# Reshaping a minibinder for a Leptolyngbya DUF7683 protein

The target is a DUF7683 domain-containing protein from an unclassified Leptolyngbya: MTDPIKVQTRSTSSPDSHSIIRVLRWYEKNGDRLVGETVLNTIELPDLQRLFQEAADNLMVDSYPVSVAQVEPLQRAIPEVIDLSAYDYYVGCDAI

The starting design is a helical minibinder of 75 residues: RFYYELPEDIRDFVVYQIRRRGNLSRVLRFLREELGLSEDDIFDVVIEIAENNLGMSPSEIDTLMFLFRLLIERQ

Computed backbone of the complex, before any changes:
Amino acid sequence: MTDPIKVQTRSTSSPDSHSIIRVLRWYEKNGDRLVGETVLNTIELPDLQRLFQEAADNLMVDSYPVSVAQVEPLQRAIPEVIDLSAYDYYVGCDAI
Amino acid sequence: RFYYELPEDIRDFVVYQIRRRGNLSRVLRFLREELGLSEDDIFDVVIEIAENNLGMSPSEIDTLMFLFRLLIERQ
């Protein structure tokens, strides 16, 4: 079935060195089109856990919808204006 | 075995969640608990979908797999 020889790939990665960054993403309300994304440089995981009422052991890998309760702290962290009437906003993450 | 012949609605659900970086925990839970896939099979399914449905680069797949490993190890 498979060829017996596995060649060690020289793919892009050496040992895994990823770290998590927190991002705000916003989408058009009528579809899945990503309109914008920005890094939440000054907000750390404990702050997000408090803001979204998540437990301290929740790494918040999933996306969390932004409601009016979350806007002010997020607004302070980014230059873009948050407008919940214009877009759907989510706090999520990426690995770098 | 489901990752090769997944029902179309299940495949569509997984594609959606990966594309948006949505609820990856729900993807993991569904594949593990509802479909009974092993962790290795889950990784194979996610990689196949990322390559074939989403056209993700090897670098993008590496980051996605890192996120899934975090979910498996911590939750």

The site combines target strand residues, including I20, Y27 and C93 to A95, with loops carrying H18, D32 and D57 to S63. The binder's first helix lies against target Y27 and D32. The next loop and the start of helix 2 hydrogen-bond to target D62 and S63, while helix 4 covers target H18, I20, V61 and A95.

All structures and binding changes here are computed, not measured. Each round modifies the best design so far, called the template.

1. It would seem that G22N, T63Y and R74M leave predicted affinity far lower. The variant cannot be placed reliably on the target. In the template, binder G22 shares a backbone hydrogen bond with target S63, and binder T63 rests against target H18 and A95. Larger side chains could crowd either spot.

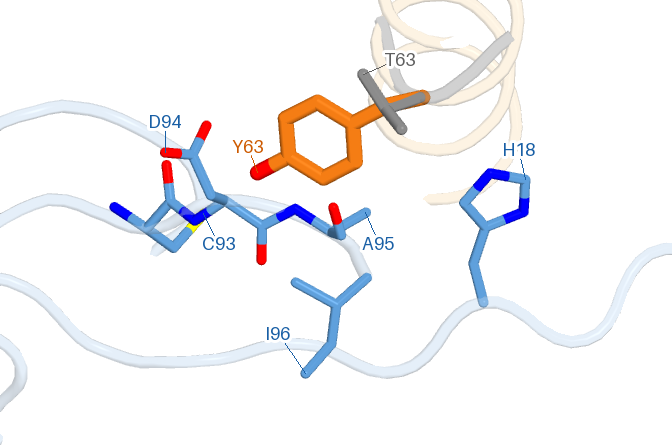
T63Y overlaid on the template's pose near target H18 and A95, with the old side chain gray, the new one orange and target residues blue. Only one of the repeated predictions is pictured each time, with dashes for its possible hydrogen bonds; the text counts only contacts that most of the models share.

2. Scoring places S25N with D62N far below the template, with no dependable pose. Binder S25 hydrogen-bonds to target D62 through both backbone and side chain, whereas the binder's own D62 only grazes target H18. Losing the serine hydroxyl is the likelier cause.

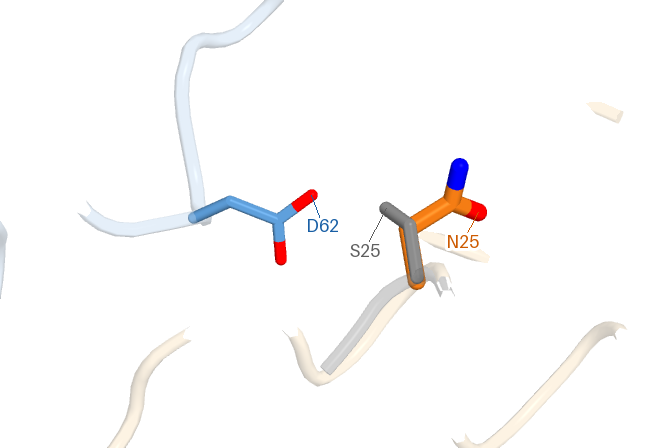
S25N overlaid on the template's pose beside target D62.

3. Together, R20L, N23T and F66Y are predicted to weaken binding. Binder L20 keeps the backbone bond to target Y27 but trades arginine's packing against target Y27 and Y90 for D32. Neighbouring R21 loses its salt bridge to target D94. Binder T23 stays peripheral and Y66 adds contact with target I20, so the cost may lie around position 20.

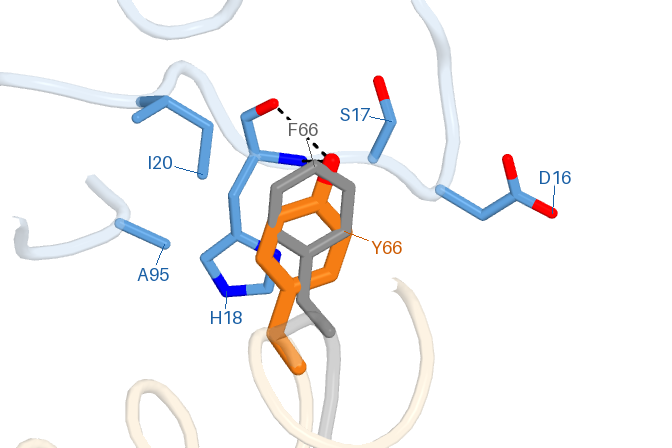
F66Y near target H18, I20 and A95.

4. The binder takes on Y16F, G22R and L71F, and its modelled affinity falls steeply. The original binder residues meet target D32, S63 and V61, respectively. Arginine may fit poorly in the loop, but without a trustworthy pose the cause remains open.

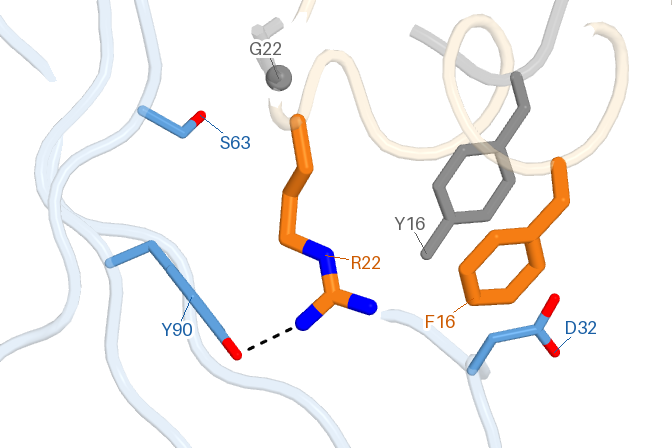
G22R and Y16F with target D32, S63 and Y90.

5. Y16K, R21H and L24R appear to leave predicted affinity much lower, and no clear binding arrangement emerges. Histidine is unlikely to reproduce binder R21's salt bridge to target D94. The other substitutions put charges where binder Y16 touches target D32 and where L24's backbone binds target D62.

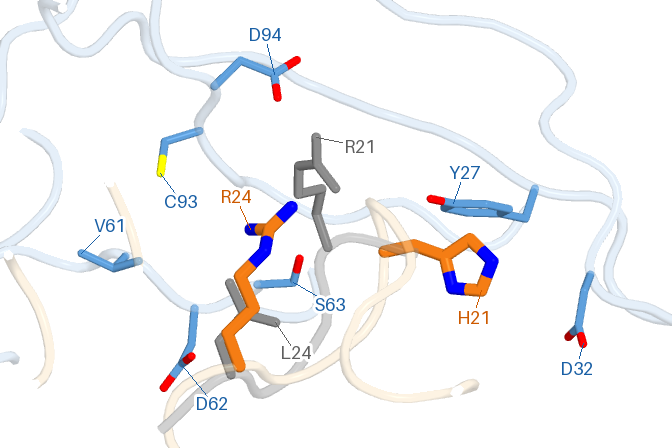
R21H and L24R overlaid on the template's pose near target Y27, D62 and D94.

6. R21K, F66A and L67M score far below the template, leaving the pose uncertain. Alanine removes the binder ring lying against target H18 and A95. Lysine and methionine preserve charge and hydrophobicity, respectively, but may lack the shapes that suit target D94 and V61.

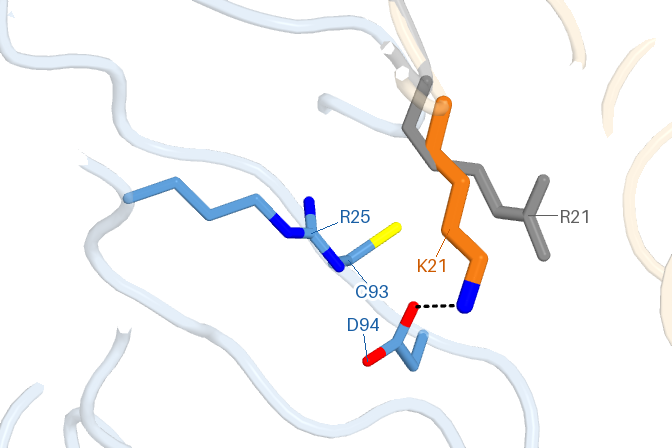
R21K beside target R25, C93 and D94.

7. L67A alone is predicted to weaken binding sharply, and the complex can no longer be modelled with confidence. Binder L67 reaches from helix 4 to target V61 and C93. Alanine is probably too short to fill that hydrophobic space.

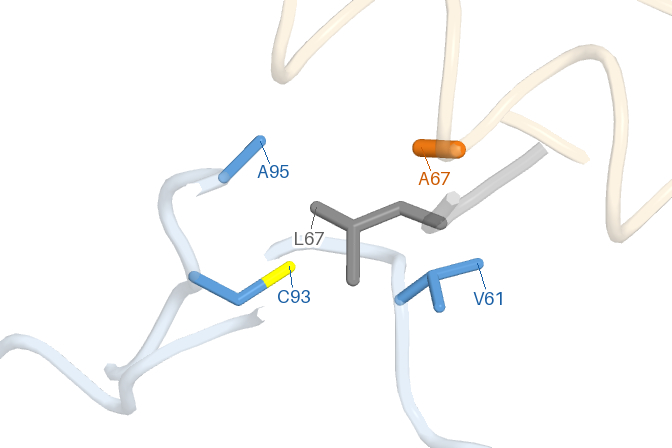
L67A facing target V61, C93 and A95.

8. The binder receives T63S, and its computed affinity rises. Threonine packs against target H18 and A95, while serine keeps the A95 contact and hydrogen-bonds to H18 and the A95 backbone. Binder L67 also gains contact with target A95. Dropping a methyl group may let the hydroxyl settle into a better position. This variant becomes the template.

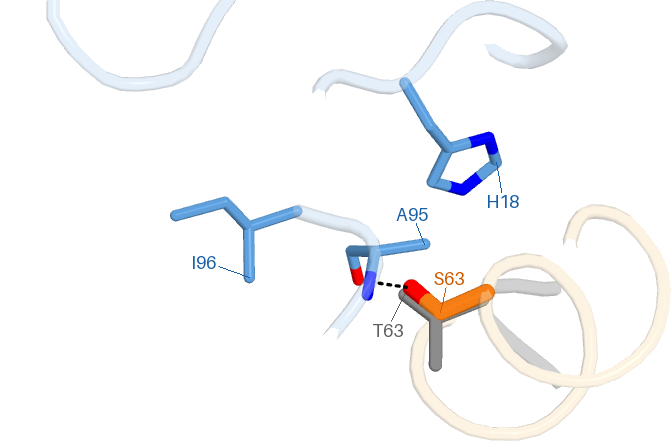
T63S beside target H18, A95 and I96.

9. It would seem that L71Y leaves predicted affinity far lower. Binder L71, on helix 4, sits against target V61, but tyrosine finds no lasting partner. Its larger ring and polar tip apparently suit this small nonpolar contact poorly.

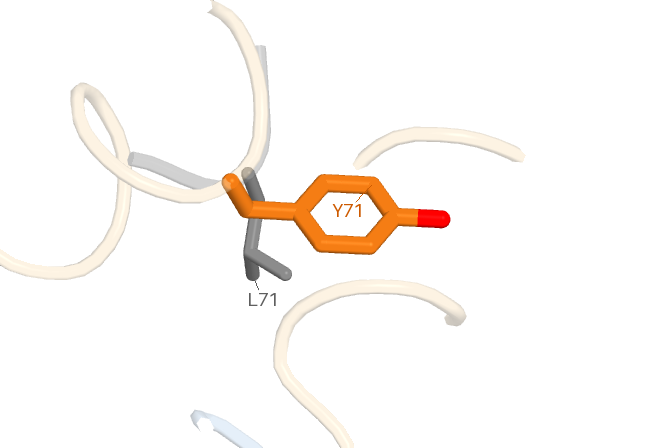
L71Y with the template overlaid on the new pose and no target residue close enough to draw.

10. Scoring puts N53D about level with the template. Neither residue at this helix 3 position engages the target consistently, which may explain why the added charge matters little. Binder N23 gains packing against target D62, but the substitution is not kept.

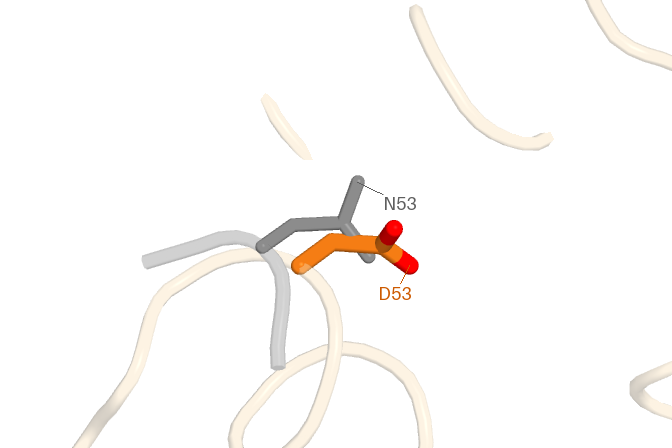
N53D, with no target residue close enough to draw.

11. G22A is predicted to leave binding essentially unchanged. Alanine preserves the backbone hydrogen bond to target S63, and binder R21 gains a backbone bond to the same residue. The loop seems to have room for a methyl group, though the template retains glycine.

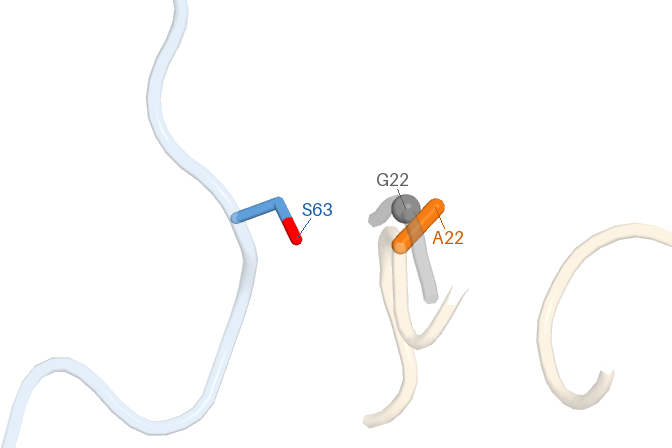
G22A beside target S63.

12. With R20F, L67Y and R74E, the binder's expected affinity drops heavily, and no reliable pose remains. Rings replace the binder side chains that fit against target Y27 and V61. Glutamate also replaces an arginine bonded to the backbone of target D57, possibly repelling that acidic loop. Any of these could contribute.

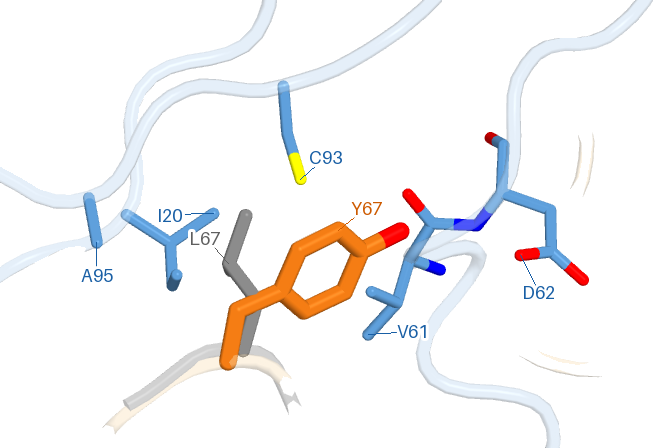
L67Y overlaid on the template's pose near target I20, V61, C93 and A95.

13. N23M and R74A appear to leave modelled affinity higher. In the binder's loop, methionine packs against target D62, which asparagine only brushed. Alanine gives up R74's bond to the target D57 backbone. The added packing may outweigh that loss, although neither substitution is tested alone. Both carry forward.

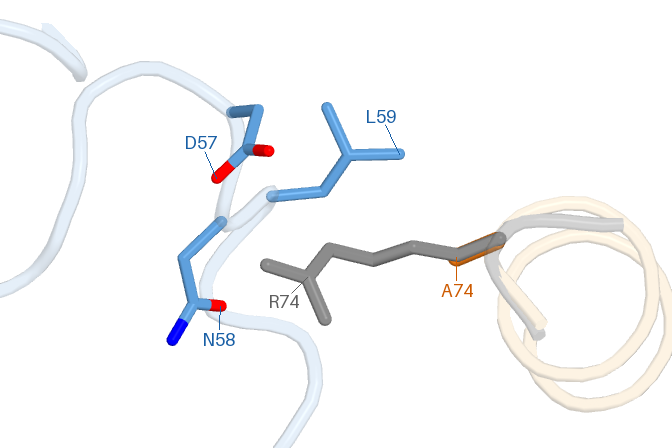
R74A near target D57, N58 and L59.

14. Scoring places R20Y with S63L far below the template. The binder shifts, and its Y20 keeps the backbone bond to target Y27 but loses the packing. Binder R19 loses a salt bridge to target D32. Binder L63 touches target H18, A95 and I96 but lacks serine's hydrogen bond, suggesting that extra contact cannot make up for a poorer fit.

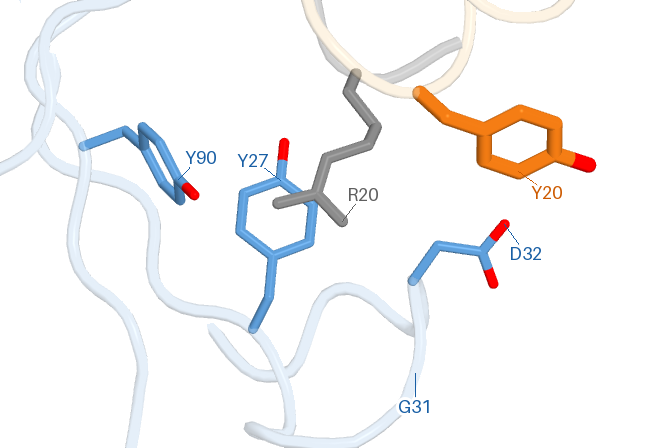
R20Y among target Y27, D32 and Y90.

15. L24F and M56F are predicted to leave binding about where it was. Binder position 24 bonds to target D62 through its backbone, which phenylalanine also does, and loop position 56 has no stable target contact before or after. Neither substitution is kept.

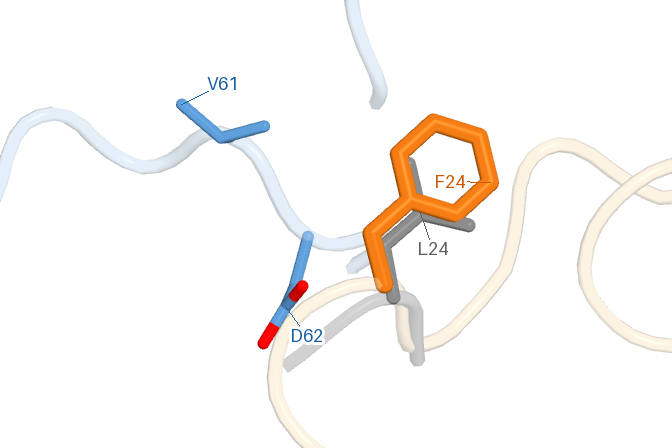
L24F beside target V61 and D62.

16. The binder takes on R20K, L24F and F66T, and its computed affinity falls sharply. In a shifted pose, binder K20 leaves target Y27 for a salt bridge with target D32. Binder T66 retains target A95 but loses H18 and I20. Since L24F was tolerated in round 15 and here adds contact with target V61, the other two are the stronger suspects.

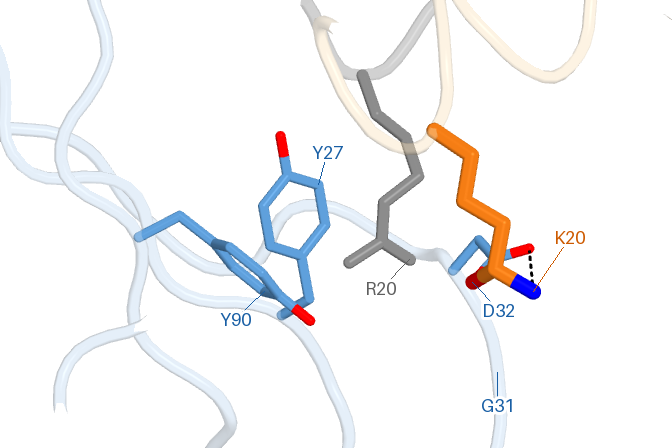
R20K among target Y27, D32 and Y90.

17. It would seem that R29K, F66Y and A74Q leave predicted affinity higher. Binder Q74 adds a hydrogen bond to the target L59 backbone, Y66 keeps the ring's contacts with target H18, I20 and A95, and position 29 stays out of the interface. The new bond is a plausible contributor, but the effects cannot be separated. All three are kept.

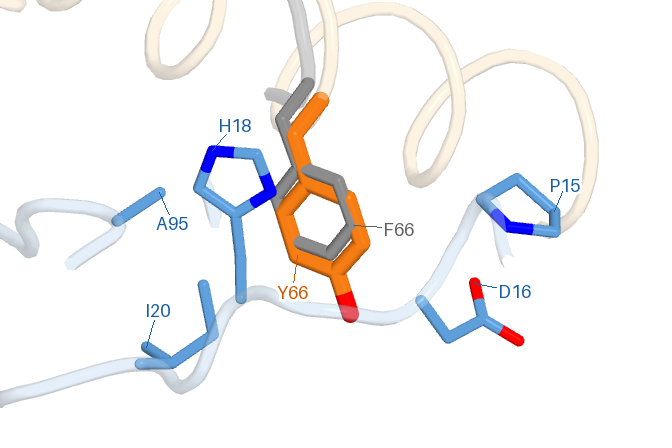
F66Y near target D16, H18, I20 and A95.

The best design comes from round 17 and is predicted to bind far better than the start. It carries N23M, R29K, T63S, F66Y and R74Q: RFYYELPEDIRDFVVYQIRRRGMLSRVLKFLREELGLSEDDIFDVVIEIAENNLGMSPSEIDSLMYLFRLLIEQQ

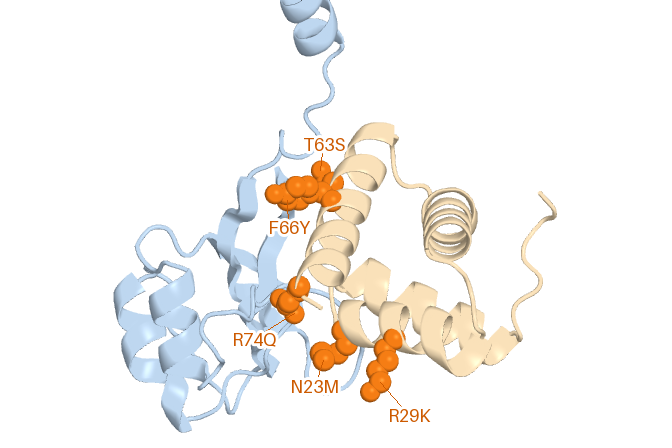
The final complex, with the target pale blue, the binder pale orange and side chains that differ from the start as orange spheres.

The predictions favor a binder whose helix 4 lays a closely fitted hydrophobic face across target I20, L59, V61 and A95. That means leucines at binder positions 67 and 71, alongside the untested L70, and probably an aromatic ring at 66. Polar side chains flank this face and bond to the target backbone: serine at 63, the only gain traced to a single substitution, and perhaps glutamine at 74.

Elsewhere, they favor keeping binder R20 against target Y27 and D32, binder R21 paired with target D94, and binder S25 bonded to target D62, though these positions only changed alongside others. Glycine or alanine at binder position 22 preserves the backbone link to target S63, and methionine at 23 adds packing.

The clearest things to avoid are alanine at binder position 67 and tyrosine at 71. With less certainty, the predictions also disfavor bulky residues at 22 or 63, small ones at 66, and replacing the arginine at 20 or 21, even with lysine.